# Reshaping a nanobody against a four helix bundle

The starting design is a nanobody that lays its CDR3 loop across the helices of its target, a four helix bundle protein from Chitinophagaceae. All structures and outcomes here are computed rather than measured in an assay.

Target sequence: MFLKLNHQKLDVYDASQRLVFECYKLCKSLPPEERFGMISQVRRAALSIHLNISEGASRKSQTERKRYYEIARGSIVELDASLDVANSLNYIRKEDISDLGKAIIRCFQILSGLMR

Starting nanobody: QVQLVESGGGLVQAGGSLRLSCAASGNIYDILRVGWYRQTPGSQRELVATIDDEPIDDAGNTNYVDSVKGRFTISGDNAKNTVYLQMSSLKPEDTAVYYCNLIVLDEDRERVPRYWGQGTQVTVSS

The two are predicted to dock like this:
Amino acid sequence: MFLKLNHQKLDVYDASQRLVFECYKLCKSLPPEERFGMISQVRRAALSIHLNISEGASRKSQTERKRYYEIARGSIVELDASLDVANSLNYIRKEDISDLGKAIIRCFQILSGLMR
Amino acid sequence: QVQLVESGGGLVQAGGSLRLSCAASGNIYDILRVGWYRQTPGSQRELVATIDDEPIDDAGNTNYVDSVKGRFTISGDNAKNTVYLQMSSLKPEDTAVYYCNLIVLDEDRERVPRYWGQGTQVTVSS
Repeated sequence: MFLKLNHQKLDVYDASQRLVFECYKLCKSLPPEERFGMISQVRRAALSIHLNISEGASRKSQTERKRYYEIARGSIVELDASLDVANSLNYIRKEDISDLGKAIIRCFQILSGLMR
Repeated sequence: QVQLVESGGGLVQAGGSLRLSCAASGNIYDILRVGWYRQTPGSQRELVATIDDEPIDDAGNTNYVDSVKGRFTISGDNAKNTVYLQMSSLKPEDTAVYYCNLIVLDEDRERVPRYWGQGTQVTVSS
């Protein structure tokens, strides 16, 4: 019980690395004309998620950790909304990004648990 | 294996200029971000400037912390695997250890490793 939060920090760190990898892999399949549009937005959101999780994990204060985790979770929502747009524009199909979807859900769930 | 070596730090009077260099060695592919961070004693590392594009020597997506906008310029030389930070109008508040950071995509391991240099000291006297 008492070590559960430390395990969750390692799990969310690993999940966010997978999320960044899947996002960059996805961006390789987006149209080149989206380089400064959708591609830029997806890459920025993905790095924000991972870097804020990393920063939060290094903080000793629960209040400081929660602040960074809130930013990361907000960036997950931004990423998910960007993927909805990409799907609506027929750049992607939901079935082709299932691994990314799993990483998004896992990051969001673990972060929400760490923030309680 | 990637190694980063910073250089160009030193002591400079307020209002002066310095140019930091970060030379990368090793097999460098799929750069996601390269940039400069700084740290003062007792504080966490702070982002200063980044390039979020390949190749690093083209006009890329650059970002700066507000406190250095208009004074610092990040640039790269892809042929030399080197990134620079041109610092001008230096202030005592810019005194810190400056670190180069590289984030890459490792497709084989499905990971996003981050590499850090050992840092170079910048001291701005009033």

Numbering is sequential along each chain, without an antibody scheme. The binder's Leu32, Leu105 and Val112 cover a hydrophobic patch formed by the target's Val20, Phe21 and Tyr24, while its Ile103 and Arg114 rest on target Leu51. Around them, binder Asp53, Glu107 and Glu110 form salt bridges with target Arg35, Lys28 and Arg18, respectively.

Each step edits the best design so far, the incumbent, and is compared with it.

## Step 1: D30S and L32P

With D30S and L32P in CDR1, the design ranks lower and is set aside. Asp30 only grazes target Lys28, but Leu32 leans on target Tyr24. Proline may weaken that contact or bend the loop, though the variant has no reliable pose to inspect.

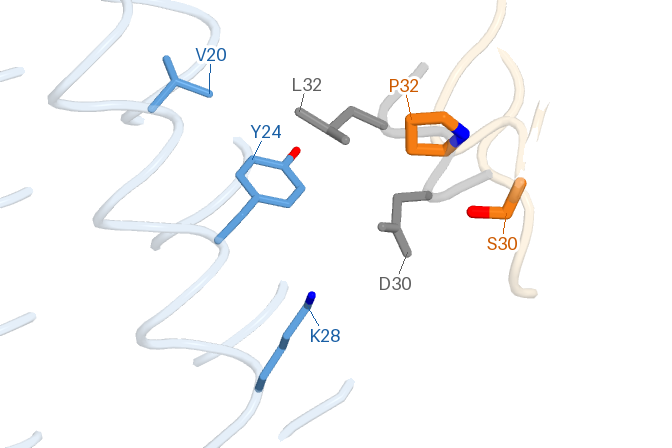
L32P and D30S overlaid on the incumbent's pose near target Val20, Tyr24 and Lys28, with old side chains gray, new ones orange and target residues blue. Throughout, dashed lines are the polar contacts of just the one model drawn; some don't hold up in repeat predictions, and the text doesn't count them.

## Step 2: D52Q, E110D and R114K

Combining D52Q, E110D and R114K lowers predicted affinity, so the incumbent stays. Asp52 has no steady partner, Glu110 pairs with target Arg18, and Arg114 hydrogen bonds to target Ser54. Aspartate and lysine preserve charge but may lack the necessary reach or geometry. The variant's placement is too uncertain to tell.

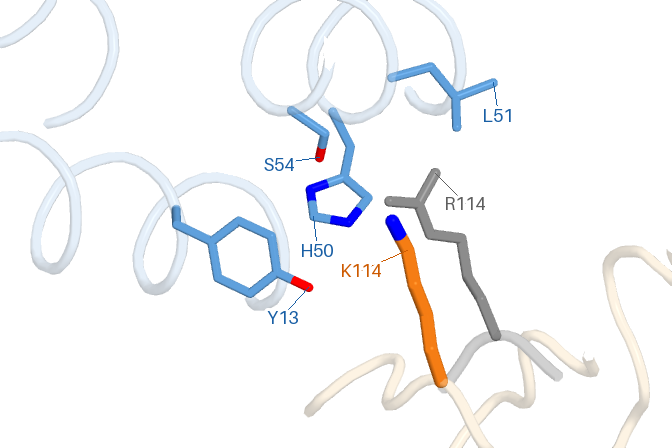
R114K beside target Tyr13, His50, Leu51 and Ser54.

## Step 3: D30G and L105P

The D30G and L105P variant ranks lower and is dropped. Leu105 lies against target Phe21 and Tyr24, whose rings suit a hydrophobic side chain. Proline probably covers them poorly and glycine may loosen CDR1, but no dependable pose emerges.

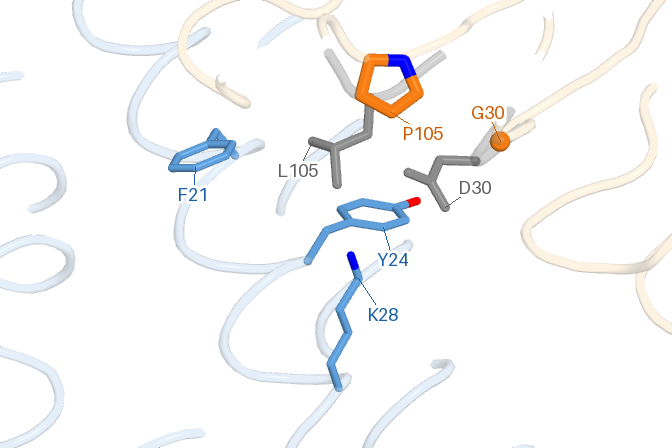
L105P and D30G overlaid on the incumbent's pose near target Phe21, Tyr24 and Lys28.

## Step 4: R33S, L105I and R114K

Predicted affinity is lower with R33S, L105I and R114K, and none is kept. Arg33 brushes target Leu47 and Leu51, while Leu105 and Arg114 make firmer contacts. Isoleucine branches nearer the backbone than leucine and may fit the aromatic patch less well. With three edits and an uncertain pose, the cause remains open.

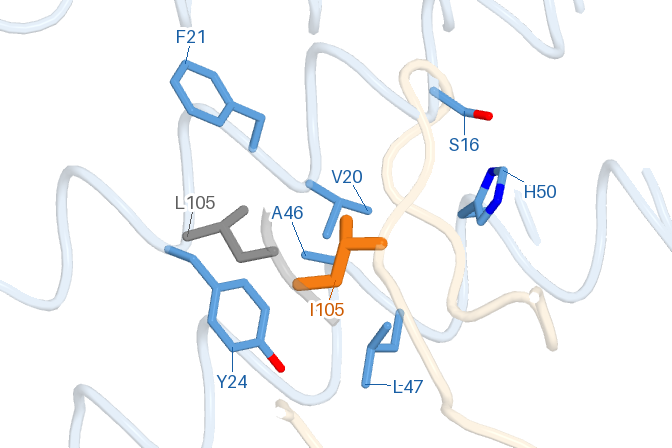
L105I overlaid on the incumbent's pose, with target residues including Val20, Phe21, Tyr24 and Leu47.

## Step 5: L32V

L32V alone ranks higher and becomes the incumbent. Valine keeps leucine's contact with target Tyr24 and adds target Leu47, suggesting that a compact hydrophobic side chain settles better between them. The gain comes even though binder Arg114 leaves target Leu51 and binder Glu110 approaches the similarly charged target Glu22.

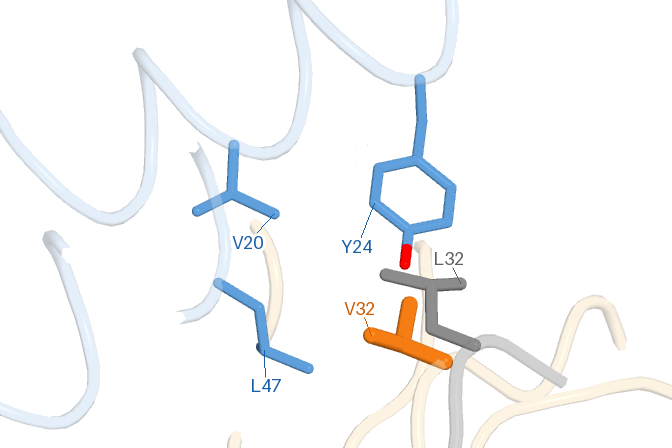
L32V beside target Val20, Tyr24 and Leu47.

## Step 6: V32Y, L105S and E107I

Together, V32Y, L105S and E107I rank far lower and are discarded. Tyrosine may crowd Val32's niche, serine offers little to target Phe21 and Tyr24, and isoleucine cannot replace Glu107's salt bridge with target Lys28. These are inferences, since the variant cannot be placed reliably.

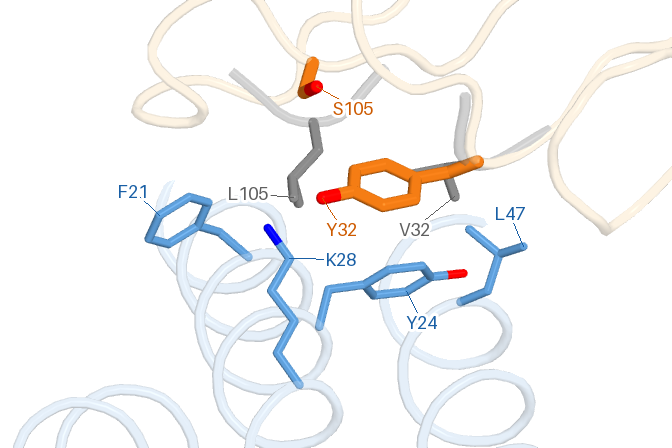
V32Y and L105S overlaid on the incumbent's pose near target Phe21, Tyr24, Lys28 and Leu47.

## Step 7: E54I, R111Q and V112A

E54I, R111Q and V112A give higher predicted affinity, and all carry forward. Position 54 has no steady contact before or after. Gln111 gives up arginine's salt bridge with target Asp14, but removes a positive charge beside target Arg18 and hydrogen bonds to that residue's backbone.

Ala112 still touches target Val20 and Phe21, and now bonds backbone to backbone with target Gln17, perhaps because a smaller side chain lets the loop approach more closely. Elsewhere, binder Asp53 loses its bridge to target Arg35.

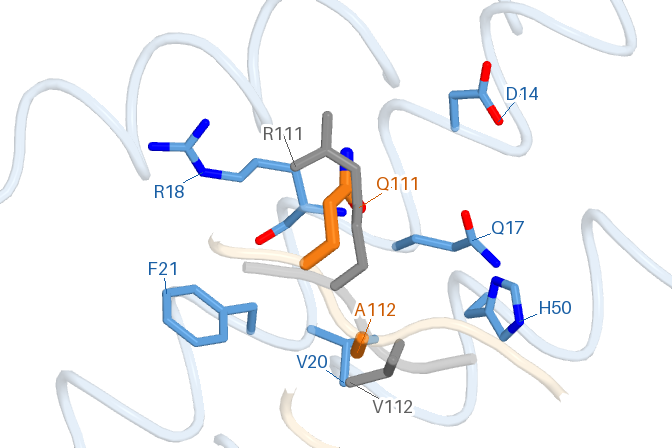
R111Q and V112A among target Asp14, Gln17, Arg18, Val20 and Phe21.

## Step 8: D52E, E110Q and Q111R

Adding D52E, E110Q and Q111R produces a new incumbent that ranks higher. The longer Glu52 reaches target Leu47. Gln110 stays against target Arg18 and Phe21 without the former salt bridge, and the restored Arg111 pairs again with target Asp14. Binder Glu107 also loses its bridge to target Lys28, so neither lost bridge appears essential.

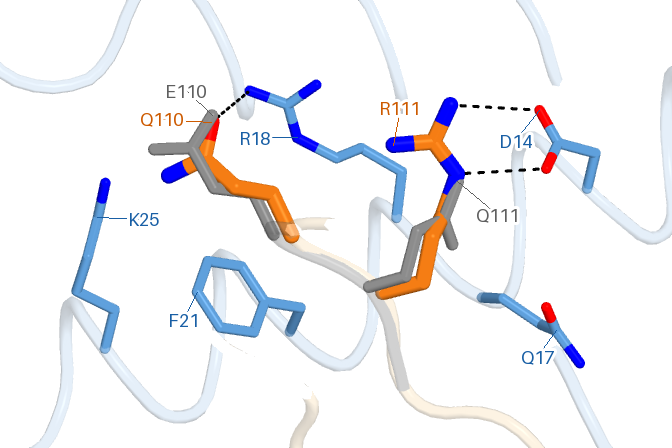
Q111R and E110Q near target Asp14, Gln17, Arg18 and Phe21.

## Step 9: D57T and R114K

Predicted affinity is far lower after D57T and R114K, leaving the incumbent in place. Threonine removes the charge that pairs Asp57 with target Arg35. Lysine lacks the flat guanidinium group of Arg114, which now lies against target His50 and bonds to Ser54. Either loss could matter, and there is no trustworthy pose to examine.

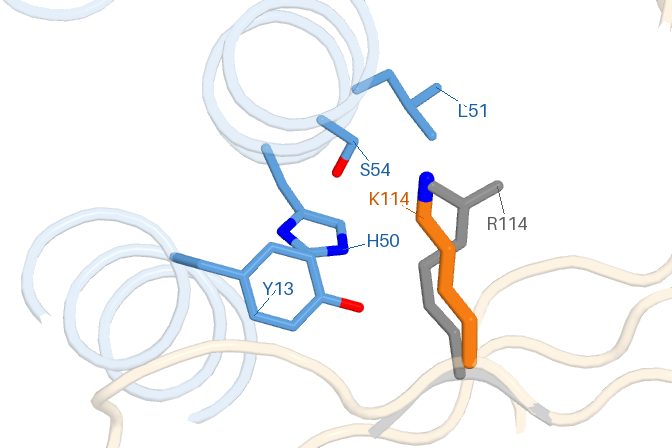
R114K overlaid on the incumbent's pose near target Tyr13, His50, Leu51 and Ser54.

## Step 10: A112V

The single reversion A112V ranks far lower, so alanine stays. Valine touches more of the target, spanning Gln17, Val20 and Phe21, and binder Glu107 regains its bridge to target Lys28. However, although Val112's backbone still hydrogen bonds to Gln17, the backbone-to-backbone pairing is gone. Close approach of the main chain seems more valuable here than extra side chain contact.

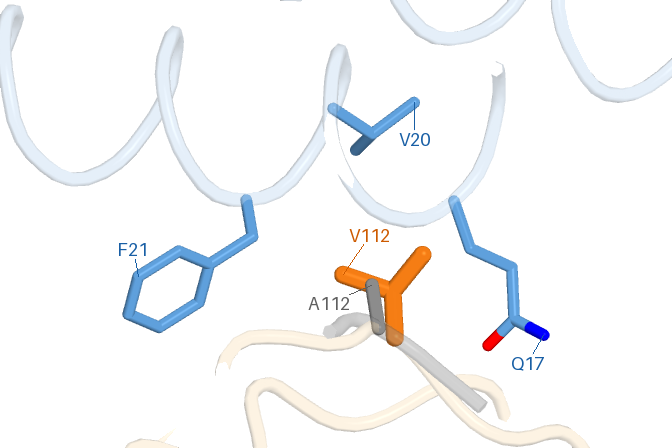
A112V against target Gln17, Val20 and Phe21.

## Step 11: E52P, D57S and D106Y

A variant carrying E52P, D57S and D106Y ranks far lower and is not retained. In the incumbent, Glu52 meets target Leu47, Asp57 pairs with target Arg35, and Asp106 skims target Phe21. Proline may distort CDR2, but the variant's pose is unresolved and the edits cannot be separated.

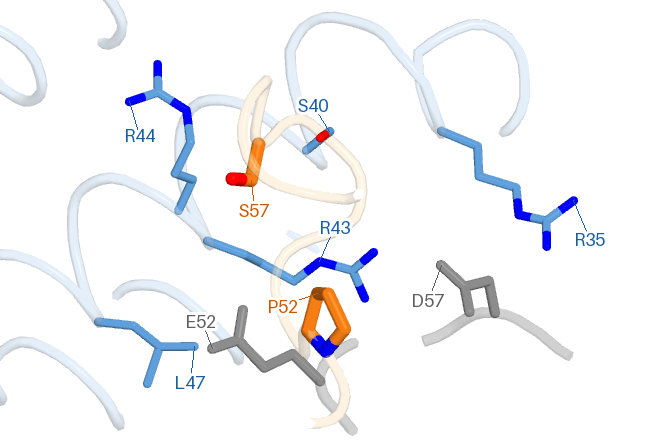
E52P and D57S overlaid on the incumbent's pose near target Arg35, Arg43 and Leu47.

## Step 12: D53Y and I56W

D53Y and I56W send predicted affinity far lower, and both are dropped. Asp53 and Ile56 both lie against target Arg43, with Asp53 forming a salt bridge. Large aromatic side chains remove that charge pairing and could crowd the site, though no reliable pose confirms this.

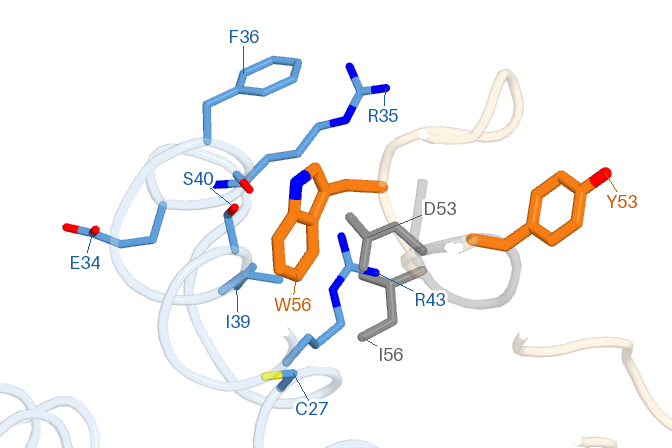
I56W and D53Y overlaid on the incumbent's pose near target Arg35, Phe36, Ser40 and Arg43.

## Step 13: D57R and P113L

With D57R and P113L, the design ranks higher and takes over as incumbent. Arg57 loses aspartate's bridge to target Arg35 and finds no steady partner, while Leu113, like proline, hardly meets target Gln17. These contacts do not explain the gain. Binder Ala112 adds a hydrogen bond from its backbone to Gln17, so replacing the neighboring proline may help indirectly. Asp57 appears dispensable, which casts more suspicion on R114K in step 9.

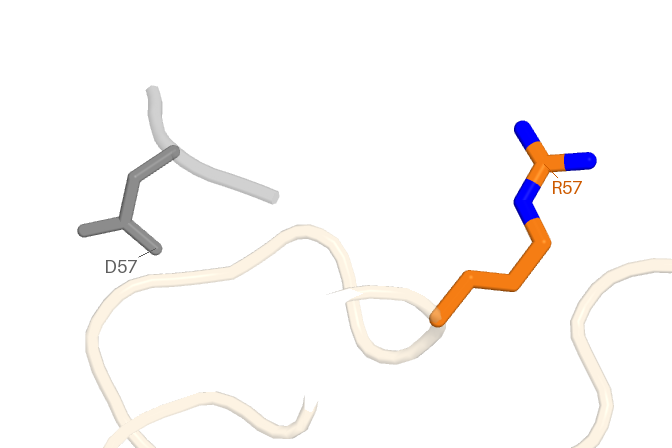
D57R with the old binder overlaid on the new pose and no target residue near enough to draw.

## Step 14: P55Q, Q110W and R114Y

The combination of P55Q, Q110W and R114Y ranks far lower, and the incumbent holds. Gln55 loses proline's faint contact with target Arg35, while Trp110 keeps glutamine's partners. Tyr114 touches target Val20, Leu47 and His50 but lacks the hydrogen bond to Ser54.

The binder also shifts. Despite new contacts, including a bridge from its Glu52 to target Arg43, its Val32 leaves target Leu47 and its Arg33 leaves target Leu51. Tyrosine may be drawing it into a less favorable position.

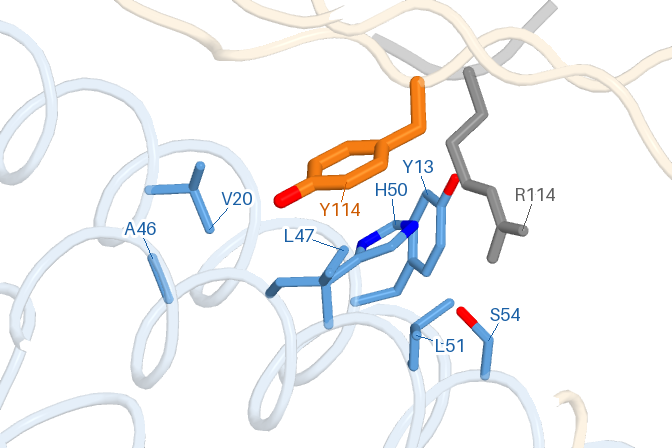
R114Y among target residues including Val20, Leu47, His50 and Ser54.

## Step 15: P55D

Predicted affinity is higher with P55D alone, and the edit is kept. Where proline only brushes target Arg35, aspartate rests against it and forms salt bridges with both Arg35 and Arg43. Binder Asp53 also gains contact with target Ser40. Matching this positive patch with a negative charge is the likely benefit.

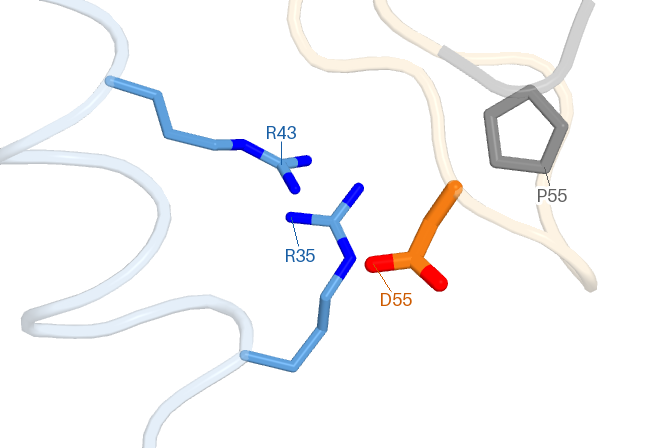
P55D beside target Arg35 and Arg43.

## Step 16: R33K and R114M

R33K with R114M ranks far lower and is set aside. Lys33 preserves the contact with target Leu51, whereas Met114 only skims target His50 and Ser54 and loses arginine's hydrogen bond. Position 114 is the likelier cause, although it is never edited alone.

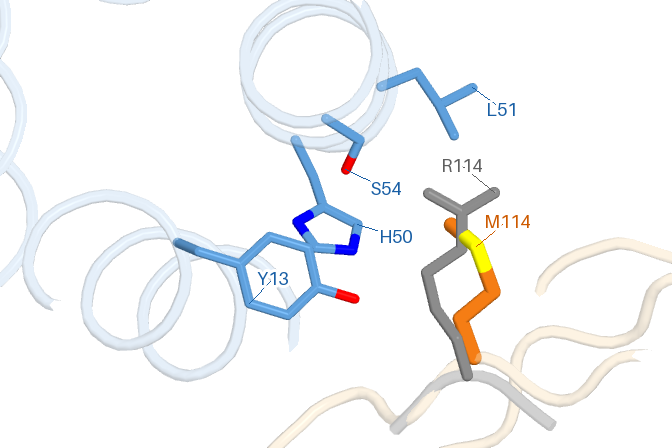
R114M beside target Tyr13, His50, Leu51 and Ser54.

## The final design

The best design is the incumbent from step 15, which ranks far higher than the start and has a confidently predicted interface. It carries L32V, D52E, E54I, P55D, D57R, E110Q, V112A and P113L.

Final nanobody: QVQLVESGGGLVQAGGSLRLSCAASGNIYDIVRVGWYRQTPGSQRELVATIEDIDIRDAGNTNYVDSVKGRFTISGDNAKNTVYLQMSSLKPEDTAVYYCNLIVLDEDRQRALRYWGQGTQVTVSS

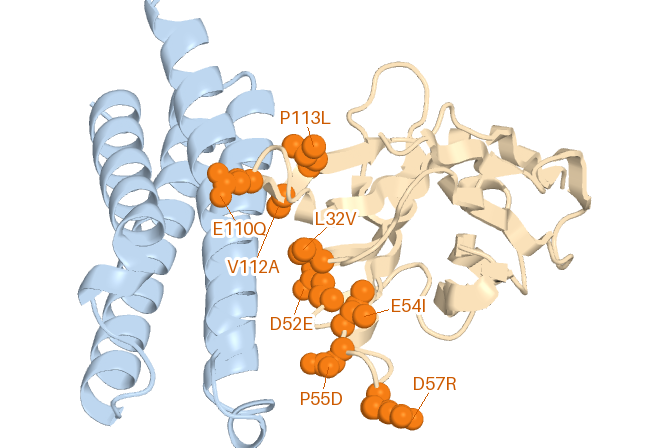
The final complex, with the target pale blue, the binder pale orange and side chains that differ from the start as orange spheres.

## What this target wants

The predictions favor modestly sized hydrophobic side chains over the target's Phe21, Tyr24 and Leu47, with valine at binder position 32 and leucine at 105. At 112 they favor alanine, whose small size appears to let the backbone pair with target Gln17.

Facing target Arg35 and Arg43, they favor an acidic CDR2, where Asp53, Asp55 and Asp58 form salt bridges. Placement seems to matter more than total charge, since designs improve while losing acids at 54 and 57. In CDR3, Arg111 pairs with target Asp14, and Arg114 meets target His50 and Ser54. Every variant replacing Arg114 ranks lower, though always with other edits present.

The clearest thing to avoid is added bulk at 112. Combined edits also argue against proline at 32, 52 or 105, and against large aromatics at 32, 53, 56 or 114. The preferences best supported by single edits are Val32, Asp55 and Ala112.